Side-chain chemistry of a minibinder against a Solanum pectinesterase inhibitor domain

A helical surface that mixes charged and nonpolar side chains poses a double problem: a binder must cover the nonpolar groups without stranding the nearby charges away from water or a partner. The site studied here, on a pectinesterase inhibitor domain-containing protein from Solanum, was a surface of this kind. All structures and binding outcomes described here were computed, not measured.

Target sequence: MSLLKSGSANATATLEYLNQGNPKNASAESRASCFEGYRVASINLNHSIGQFKEKNIPEVAREVVVANGFISTCEEYQIEDATILSSYHYINDICQKVLKQIRNKLL

Starting 92-residue minibinder: SKKKKKLKELVKQLKIFIKAKKNRLKNLYKSYKEAIKFLKSALPKAKDEKKKKYIKALKKEEKEFKKSKEKVVKKLKEVKKKYKEVKKELKK

Predicted starting complex, target first:
Amino acid sequence: MSLLKSGSANATATLEYLNQGNPKNASAESRASCFEGYRVASINLNHSIGQFKEKNIPEVAREVVVANGFISTCEEYQIEDATILSSYHYINDICQKVLKQIRNKLL
Amino acid sequence: SKKKKKLKELVKQLKIFIKAKKNRLKNLYKSYKEAIKFLKSALPKAKDEKKKKYIKALKKEEKEFKKSKEKVVKKLKEVKKKYKEVKKELKK
């Protein structure tokens, strides 16, 4: 539960960071692609919180994989920005931890 | 002319949108493949009651993928059509 909440909050904060025109050293194309990726990640991680409460674990897994896949959109542009890099690694680590827990214990 | 300059800028913006939509479609396929891979790997380990939930998640991912793909392909077609129209007008 707390992992999903933390990931959702980070994805939402990253989305706002991008919406403000950051990072300024990235192209408009890079920012647009990052924005789309984190928007999808935010929606899926937020929805997964409710699905976890309902014990719909396969849906949680589906949404976490989708979220993790879409933050990779931004990484294709290799933006050299501390905030974007930190957000990617943080959310990726959360997603991997959640999927590992699902695989190991609760299928 | 002012009109030609505006048309050139619109062409540039449409190229950016086309590339963004192509990237969206590429990522949609990648995400779909990874989600299906994970759910299929979990299914044989699930108890009977949980198997139904994994099958439902697989069907939902397939449905969501088709819906999202259709939306992106439609938008890409619309933007490409507009791009061709603007380029044709620019040559006048």
């Amino acid at each position: 539960m707390s992992l999903l909440k933390s990931g959702s909050a980070n994805a939402t904060a990253t989305l706002e960071y991008l919406n403000q025109g950051n990072p300024k050293n990235a192209s408009a194309e890079s920012r647009a692609s990052c924005f789309e990726g984190y928007r999808v990640a935010s929606i899926n991680l937020n929805h997964s919180i409710g699905q976890f409460k309902e014990k719909n674990i396969p849906e949680v897994a589906r949404e976490v994989v989708v979220a993790n896949g879409f933050i990779s959109t931004c990484e294709e542009y290799q933006i050299e920005d501390a905030t974007i890099l930190s957000s990617y690694h943080y959310i990726n680590d959360i997603c991997q931890k959640v999927l590992k827990q699902i695989r190991n214990k609760l299928l | 002319s002012k009109k030609k300059k505006k048309l050139k800028e619109l062409v540039k913006q449409l190229k950016i949108f086309i590339k963004a939509k192509k990237n969206r479609l590429k990522n949609l396929y990648k995400s779909y493949k990874e989600a299906i891979k994970f759910l299929k790997s979990a299914l044989p380990k699930a108890k009977d009651e949980k198997k139904k939930k994994y099958i439902k998640a697989l069907k939902k991912e397939e449905k969501e993928f088709k819906k999202s793909k259709e939306k992106v392909v439609k938008k890409l077609k619309e933007v490409k059509k507009k791009y061709k129209e603007v380029k044709k007008e620019l040559k006048k």

In the starting model, the binder's first helix ran from target Glu29 past Phe70 and Val65 to Arg103, while its second helix met target Pro58, Glu59 and Arg62. A script chose the edits. Each candidate was made from, and compared with, the best design so far, called the working design, and its edits were carried forward only if predicted binding improved.

1. A42Q+Y54E lowered predicted affinity. Binder Tyr54, on the second helix, had rested against target Pro58, whereas binder Ala42 had no consistent partner. The candidate could not be placed reliably on the target. Replacing an aromatic ring with a carboxylate beside proline may have removed useful packing, but the effects of the two edits could not be separated.

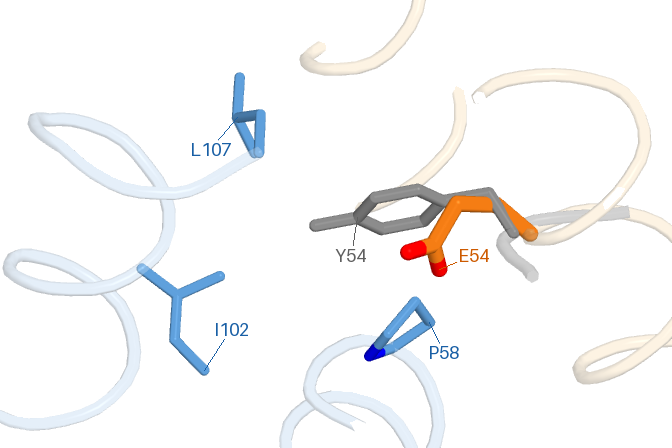
Y54E, overlaid on the earlier design's pose, with the old side chain in gray, the new one in orange and target Pro58, Ile102 and Leu107 in blue. The close-ups each come from a single predicted structure, whose polar contacts are dashed; only those that persist from model to model count as bonds in the text.

2. E34A left predicted affinity essentially unchanged and was not adopted. Glutamate and alanine at this first-helix position both only grazed target Val65, suggesting that the carboxylate contributed little to the interface.

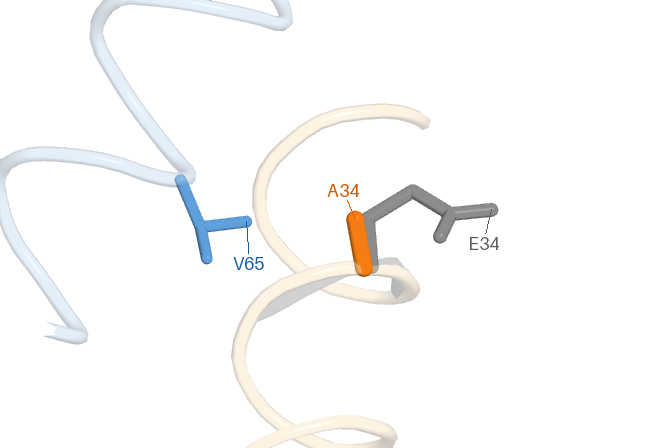
E34A beside target Val65.

3. With A20V, predicted binding was stronger. Binder Ala20, on the first helix, had made no lasting contact, but valine lay against target Glu29, Ala32 and Glu36. Its branched side chain probably filled space over the alanine and the methylene groups of the glutamates, which offer nonpolar surface even within an acidic patch. The candidate became the working design.

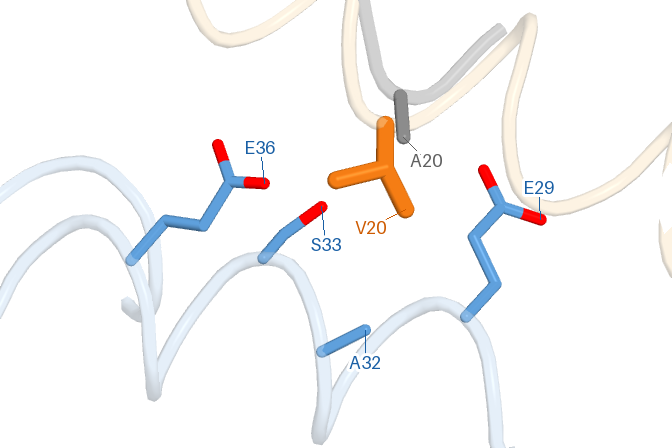
A20V with target Glu29, Ala32, Ser33 and Glu36.

4. R24H+A35P produced a large predicted loss. Binder Arg24 had formed a salt bridge with target Glu36 and leaned on Phe70, although it sat near the like charge of target Arg39. Binder Ala35 had touched target Val65. No dependable arrangement emerged for the edited complex. Proline lacks a backbone amide hydrogen and may have disrupted the first helix, though the histidine could also have contributed.

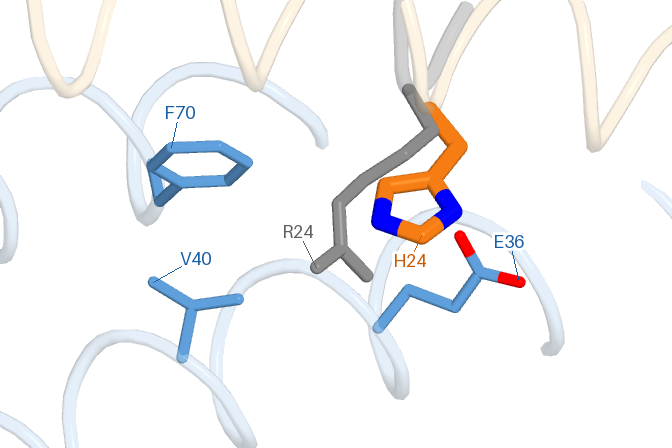
R24H, superimposed on the earlier design's pose, with target Glu36, Val40 and Phe70.

5. Predicted affinity increased with N27T, and the edit was kept. Like the asparagine before it, binder Thr27 sat midway along the first helix's contact face, packing against target Phe70 and hydrogen bonding to Thr73. These unchanged contacts did not explain the gain, although threonine's compact pairing of methyl and hydroxyl may suit adjacent aromatic and polar partners.

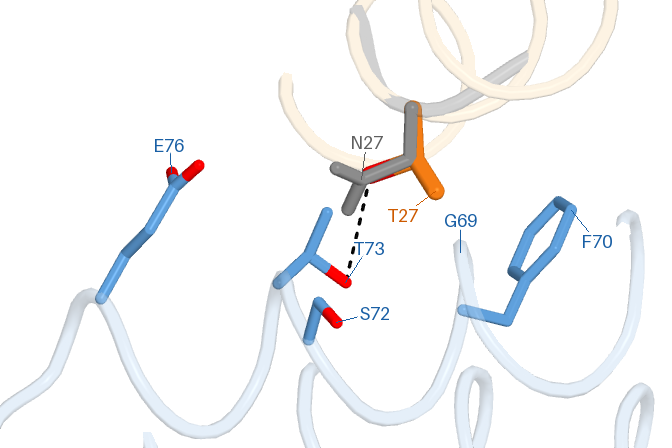
N27T among target Gly69, Phe70, Ser72, Thr73 and Glu76.

6. V20F+L28N was predicted to weaken binding greatly. Binder Phe20 retained valine's contact with target Ala32 but not those with Glu29 and Glu36, and binder Asn28 scarcely reached target Phe70, which leucine had covered. The salt bridge from binder Lys21 to target Glu36 also disappeared. Excess bulk at position 20 and lost nonpolar surface at position 28 were both plausible causes.

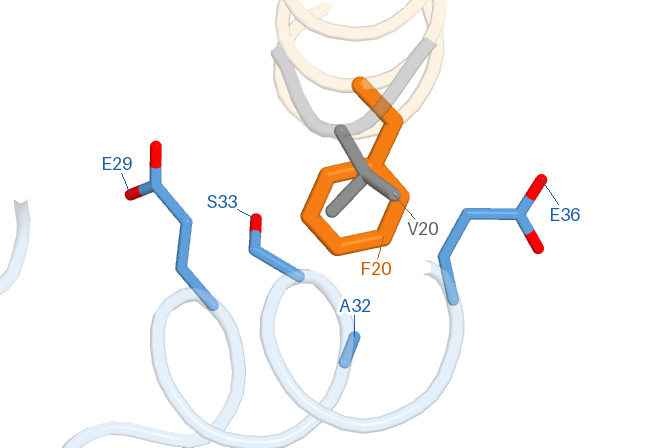
V20F with target Glu29, Ala32, Ser33 and Glu36.

7. A35S decreased predicted affinity. Serine still met target Val65, as alanine had, but binder Phe38, one helical turn away, lost its own contact with that valine. A hydroxyl may have been poorly accommodated in this nonpolar junction, unsettling its larger neighbour.

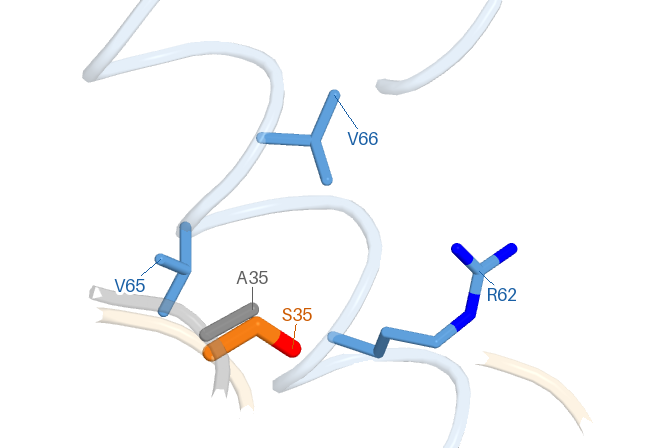
A35S near target Arg62, Val65 and Val66.

8. Predicted binding was much weaker after F38L. Binder Phe38 had nestled among target Ala61, Val65, Leu99, Ile102 and Arg103, whereas leucine reached only Arg103. Elsewhere, binder Asn23 gained a hydrogen bond to target Tyr77 and binder Ala42 met target Leu106, while binder Val20 parted from target Glu36. Hydrophobicity alone was apparently insufficient, and the pocket seemed to need the ring's reach and breadth.

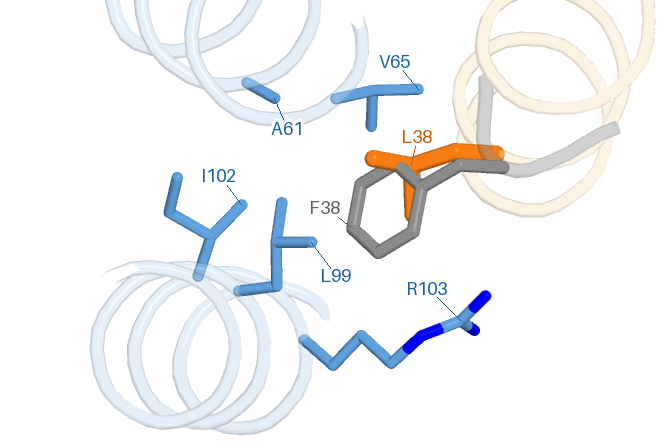
F38L among target Ala61, Val65, Leu99, Ile102 and Arg103.

9. E34V+F38N gave far lower predicted affinity. The binder's placement became uncertain, so new contacts could not be assigned. Binder Glu34 had only brushed target Val65, which made the exchange of the pocket-filling Phe38 for a short polar amide the likelier cause, although this candidate did not isolate it.

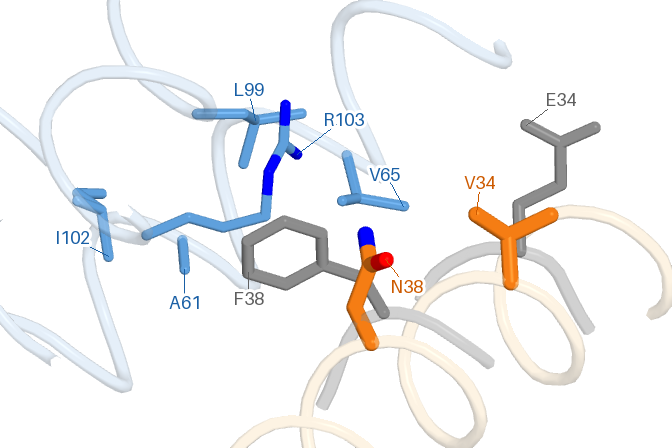
E34V+F38N with target Ala61, Val65, Leu99, Ile102 and Arg103.

10. A large predicted loss followed K19L+F38Q. Binder Lys19 had lain against target Glu29 and binder Phe38 in the pocket around target Leu99, but the candidate yielded no trustworthy bound model. Glutamine was probably too polar to replace the ring, in keeping with the other losses at position 38. The share due to K19L remained unknown.

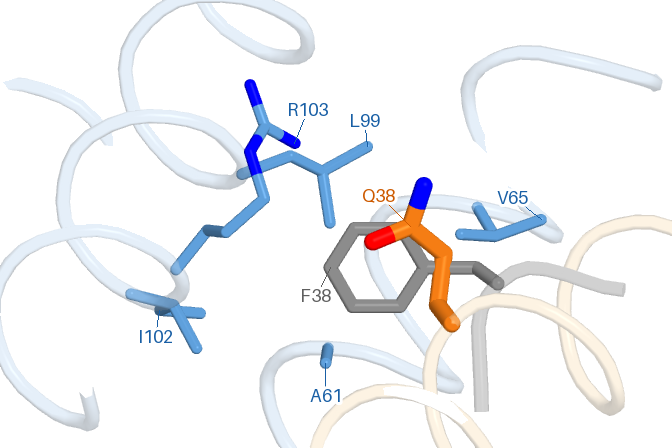
F38Q with target Ala61, Val65, Leu99, Ile102 and Arg103.

11. K21H+S31Y sharply decreased predicted affinity. On the first helix, binder Lys21 had paired with target Glu36, and binder Ser31 had sat against target Phe70. The edited binder had no well-defined position on the target. Histidine, being mostly neutral, would replace lysine's charge poorly, and tyrosine may have crowded a close approach between helices. Either could have accounted for the result.

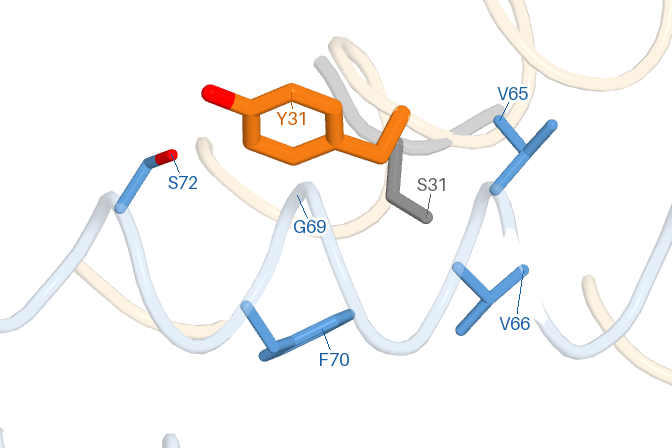
S31Y with target Val65, Val66, Gly69, Phe70 and Ser72.

12. L28H was predicted to weaken binding. Histidine preserved the contact with target Phe70, while target Glu36 gained packing from binder Arg24 and lost it from binder Val20. Leucine probably offered the phenyl ring a better nonpolar partner, a reading also consistent with the earlier candidate that carried Asn28.

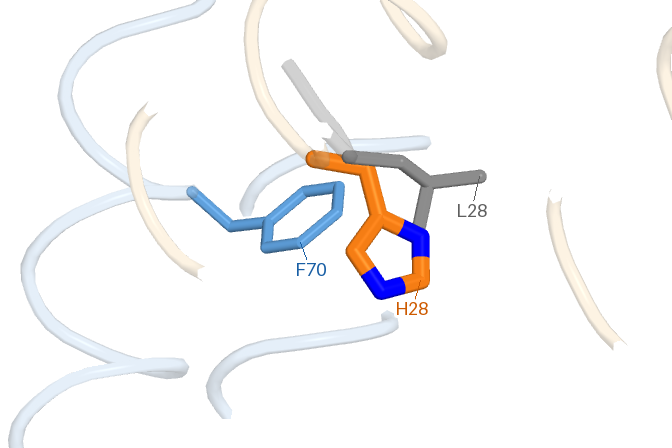
L28H beside target Phe70.

13. Predicted affinity was far lower with A57E. Binder Ala57, on the second helix, had fitted against target Pro58. Glutamate kept that contact but also pressed against the like-charged target Glu59. Binder Phe38, Leu39 and Lys60 lost their packing with target Val65, Arg62 and Glu59, respectively. Repulsion and added bulk thus appeared to disturb the seating of both helices.

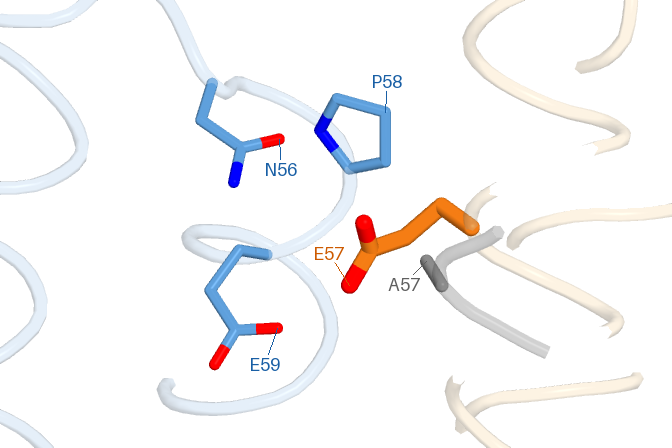
A57E near target Asn56, Pro58 and Glu59.

14. E61R made predicted binding much weaker. Binder Glu61, on the second helix, had formed a salt bridge with target Arg62. Arginine paired with target Glu59 instead, but remained against Arg62, now with a matching charge. Binder Lys19, Ser31 and Ala35 gained contacts, yet binder Lys21 lost its salt bridge, Thr27 its hydrogen bond and Phe38 its packing with target Val65. The new ion pair apparently could not offset the repulsion and the wider rearrangement.

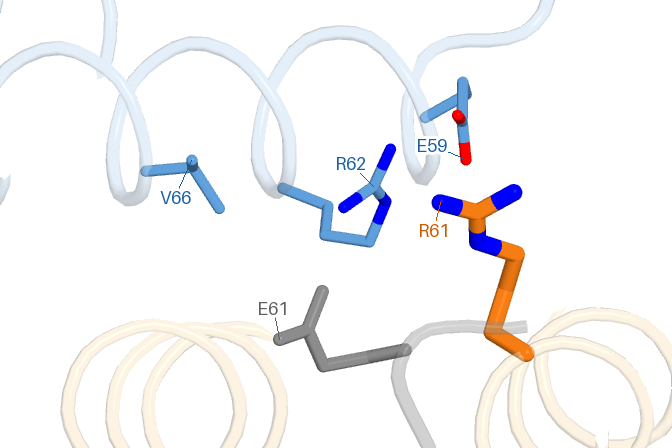
E61R with target Glu59, Arg62 and Val66.

15. I16Y resulted in a predicted loss. At one end of the interface, binder Ile16 had touched target Glu29, and tyrosine extended this to target Ala28 and Ala32. Binder Asn23 gained a hydrogen bond to target Tyr77, but binder Val20 came away from target Ala32 and Glu36. The ring may have competed for surface that valine covered more effectively.

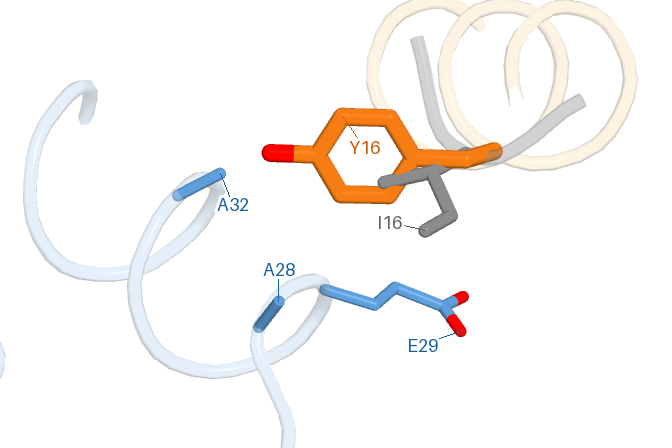
I16Y beside target Ala28, Glu29 and Ala32.

16. With A57G, predicted affinity decreased. Glycine gave up alanine's packing against target Pro58 and only skimmed Arg62. Binder Leu39 and Lys60 also ceased to pack against that arginine, although binder Arg24 gained packing with target Glu36. Taken with A57E, this suggested that a methyl group suited the space, and glycine may also have made the helix less stable.

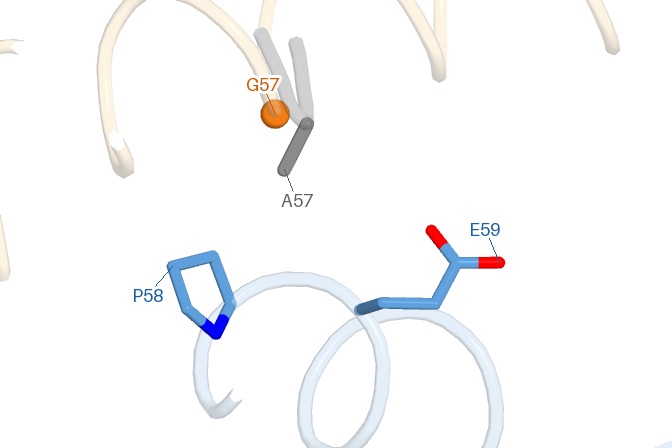
A57G beside target Pro58 and Glu59.

17. R24Y+Y54W gave higher predicted affinity, and both edits entered the working design. Binder Tyr24 gave up arginine's salt bridge to target Glu36, but kept the contact with Phe70 and added Val40. Binder Trp54 retained tyrosine's contact with target Pro58 and extended to Ala61, Ile102 and Leu106, adjoining the pocket occupied by binder Phe38. Both rings plausibly buried more nonpolar surface, and neither could be credited alone.

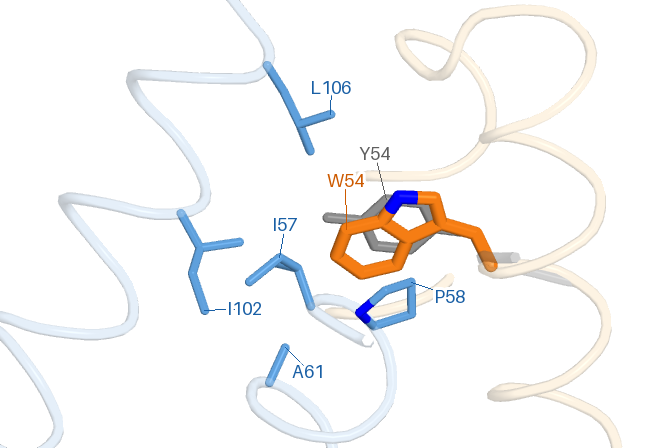
Y54W among target Ile57, Pro58, Ala61, Ile102 and Leu106.

18. V20N weakened predicted binding. Asparagine exchanged valine's packing against target Glu29 and Ala32 for a hydrogen bond to Ser33, and the salt bridge between binder Lys30 and target Glu76 was lost. Because an interface hydrogen bond largely replaces bonds to water, it probably repaid less than the nonpolar contact had provided.

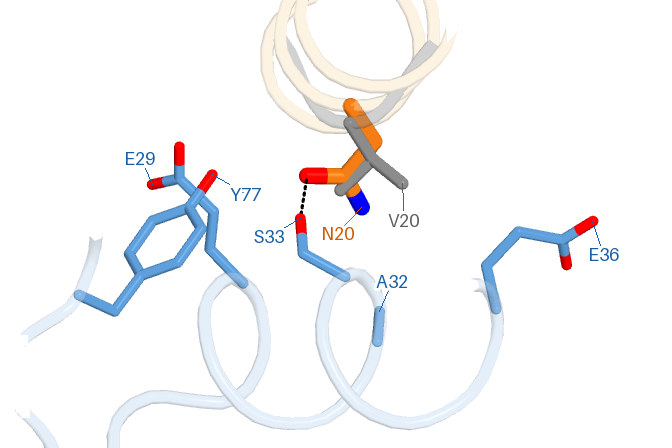
V20N with target Glu29, Ala32, Ser33, Glu36 and Tyr77.

The best design overall was candidate 17, which carried A20V+R24Y+N27T+Y54W. Its predicted affinity was far higher than that of the starting design, and its interface was modelled with confidence.

Final sequence: SKKKKKLKELVKQLKIFIKVKKNYLKTLYKSYKEAIKFLKSALPKAKDEKKKKWIKALKKEEKEFKKSKEKVVKKLKEVKKKYKEVKKELKK

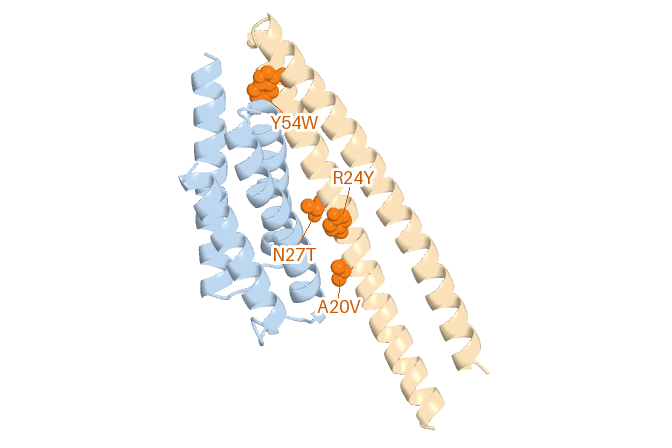
The whole final complex, with the target in pale blue, the binder in pale orange and the side chains that differ from the start as orange spheres.

Taken together, the predictions favored aromatic side chains where the target offered room and nonpolar surface. Binder Phe38 filled the pocket bounded by target Ala61, Val65, Leu99, Ile102 and Arg103, and every candidate that replaced it showed a large predicted loss. Binder Trp54 beside that pocket and Tyr24 over target Val40 and Phe70 were favored as a pair. Compact side chains completed the packing: binder Leu28 and Thr27 against target Phe70, and binder Val20 against target Glu29 and Ala32. Alanine was preferred at binder positions 35 and 57, and a small residue possibly at 31.

Around this core, the favored designs kept complementary charges, most clearly binder Glu61 against target Arg62, with less direct support for binder Lys21 against target Glu36. The predictions argued against placing a negative charge beside target Glu59 or a positive one at binder position 61, against polar replacements at binder positions 20, 28, 35 and 38, and against glycine or proline at the helical contacts where they were tried. Added bulk was also disfavored at binder position 16, and perhaps at 20 and 31, where it was tested only alongside other edits.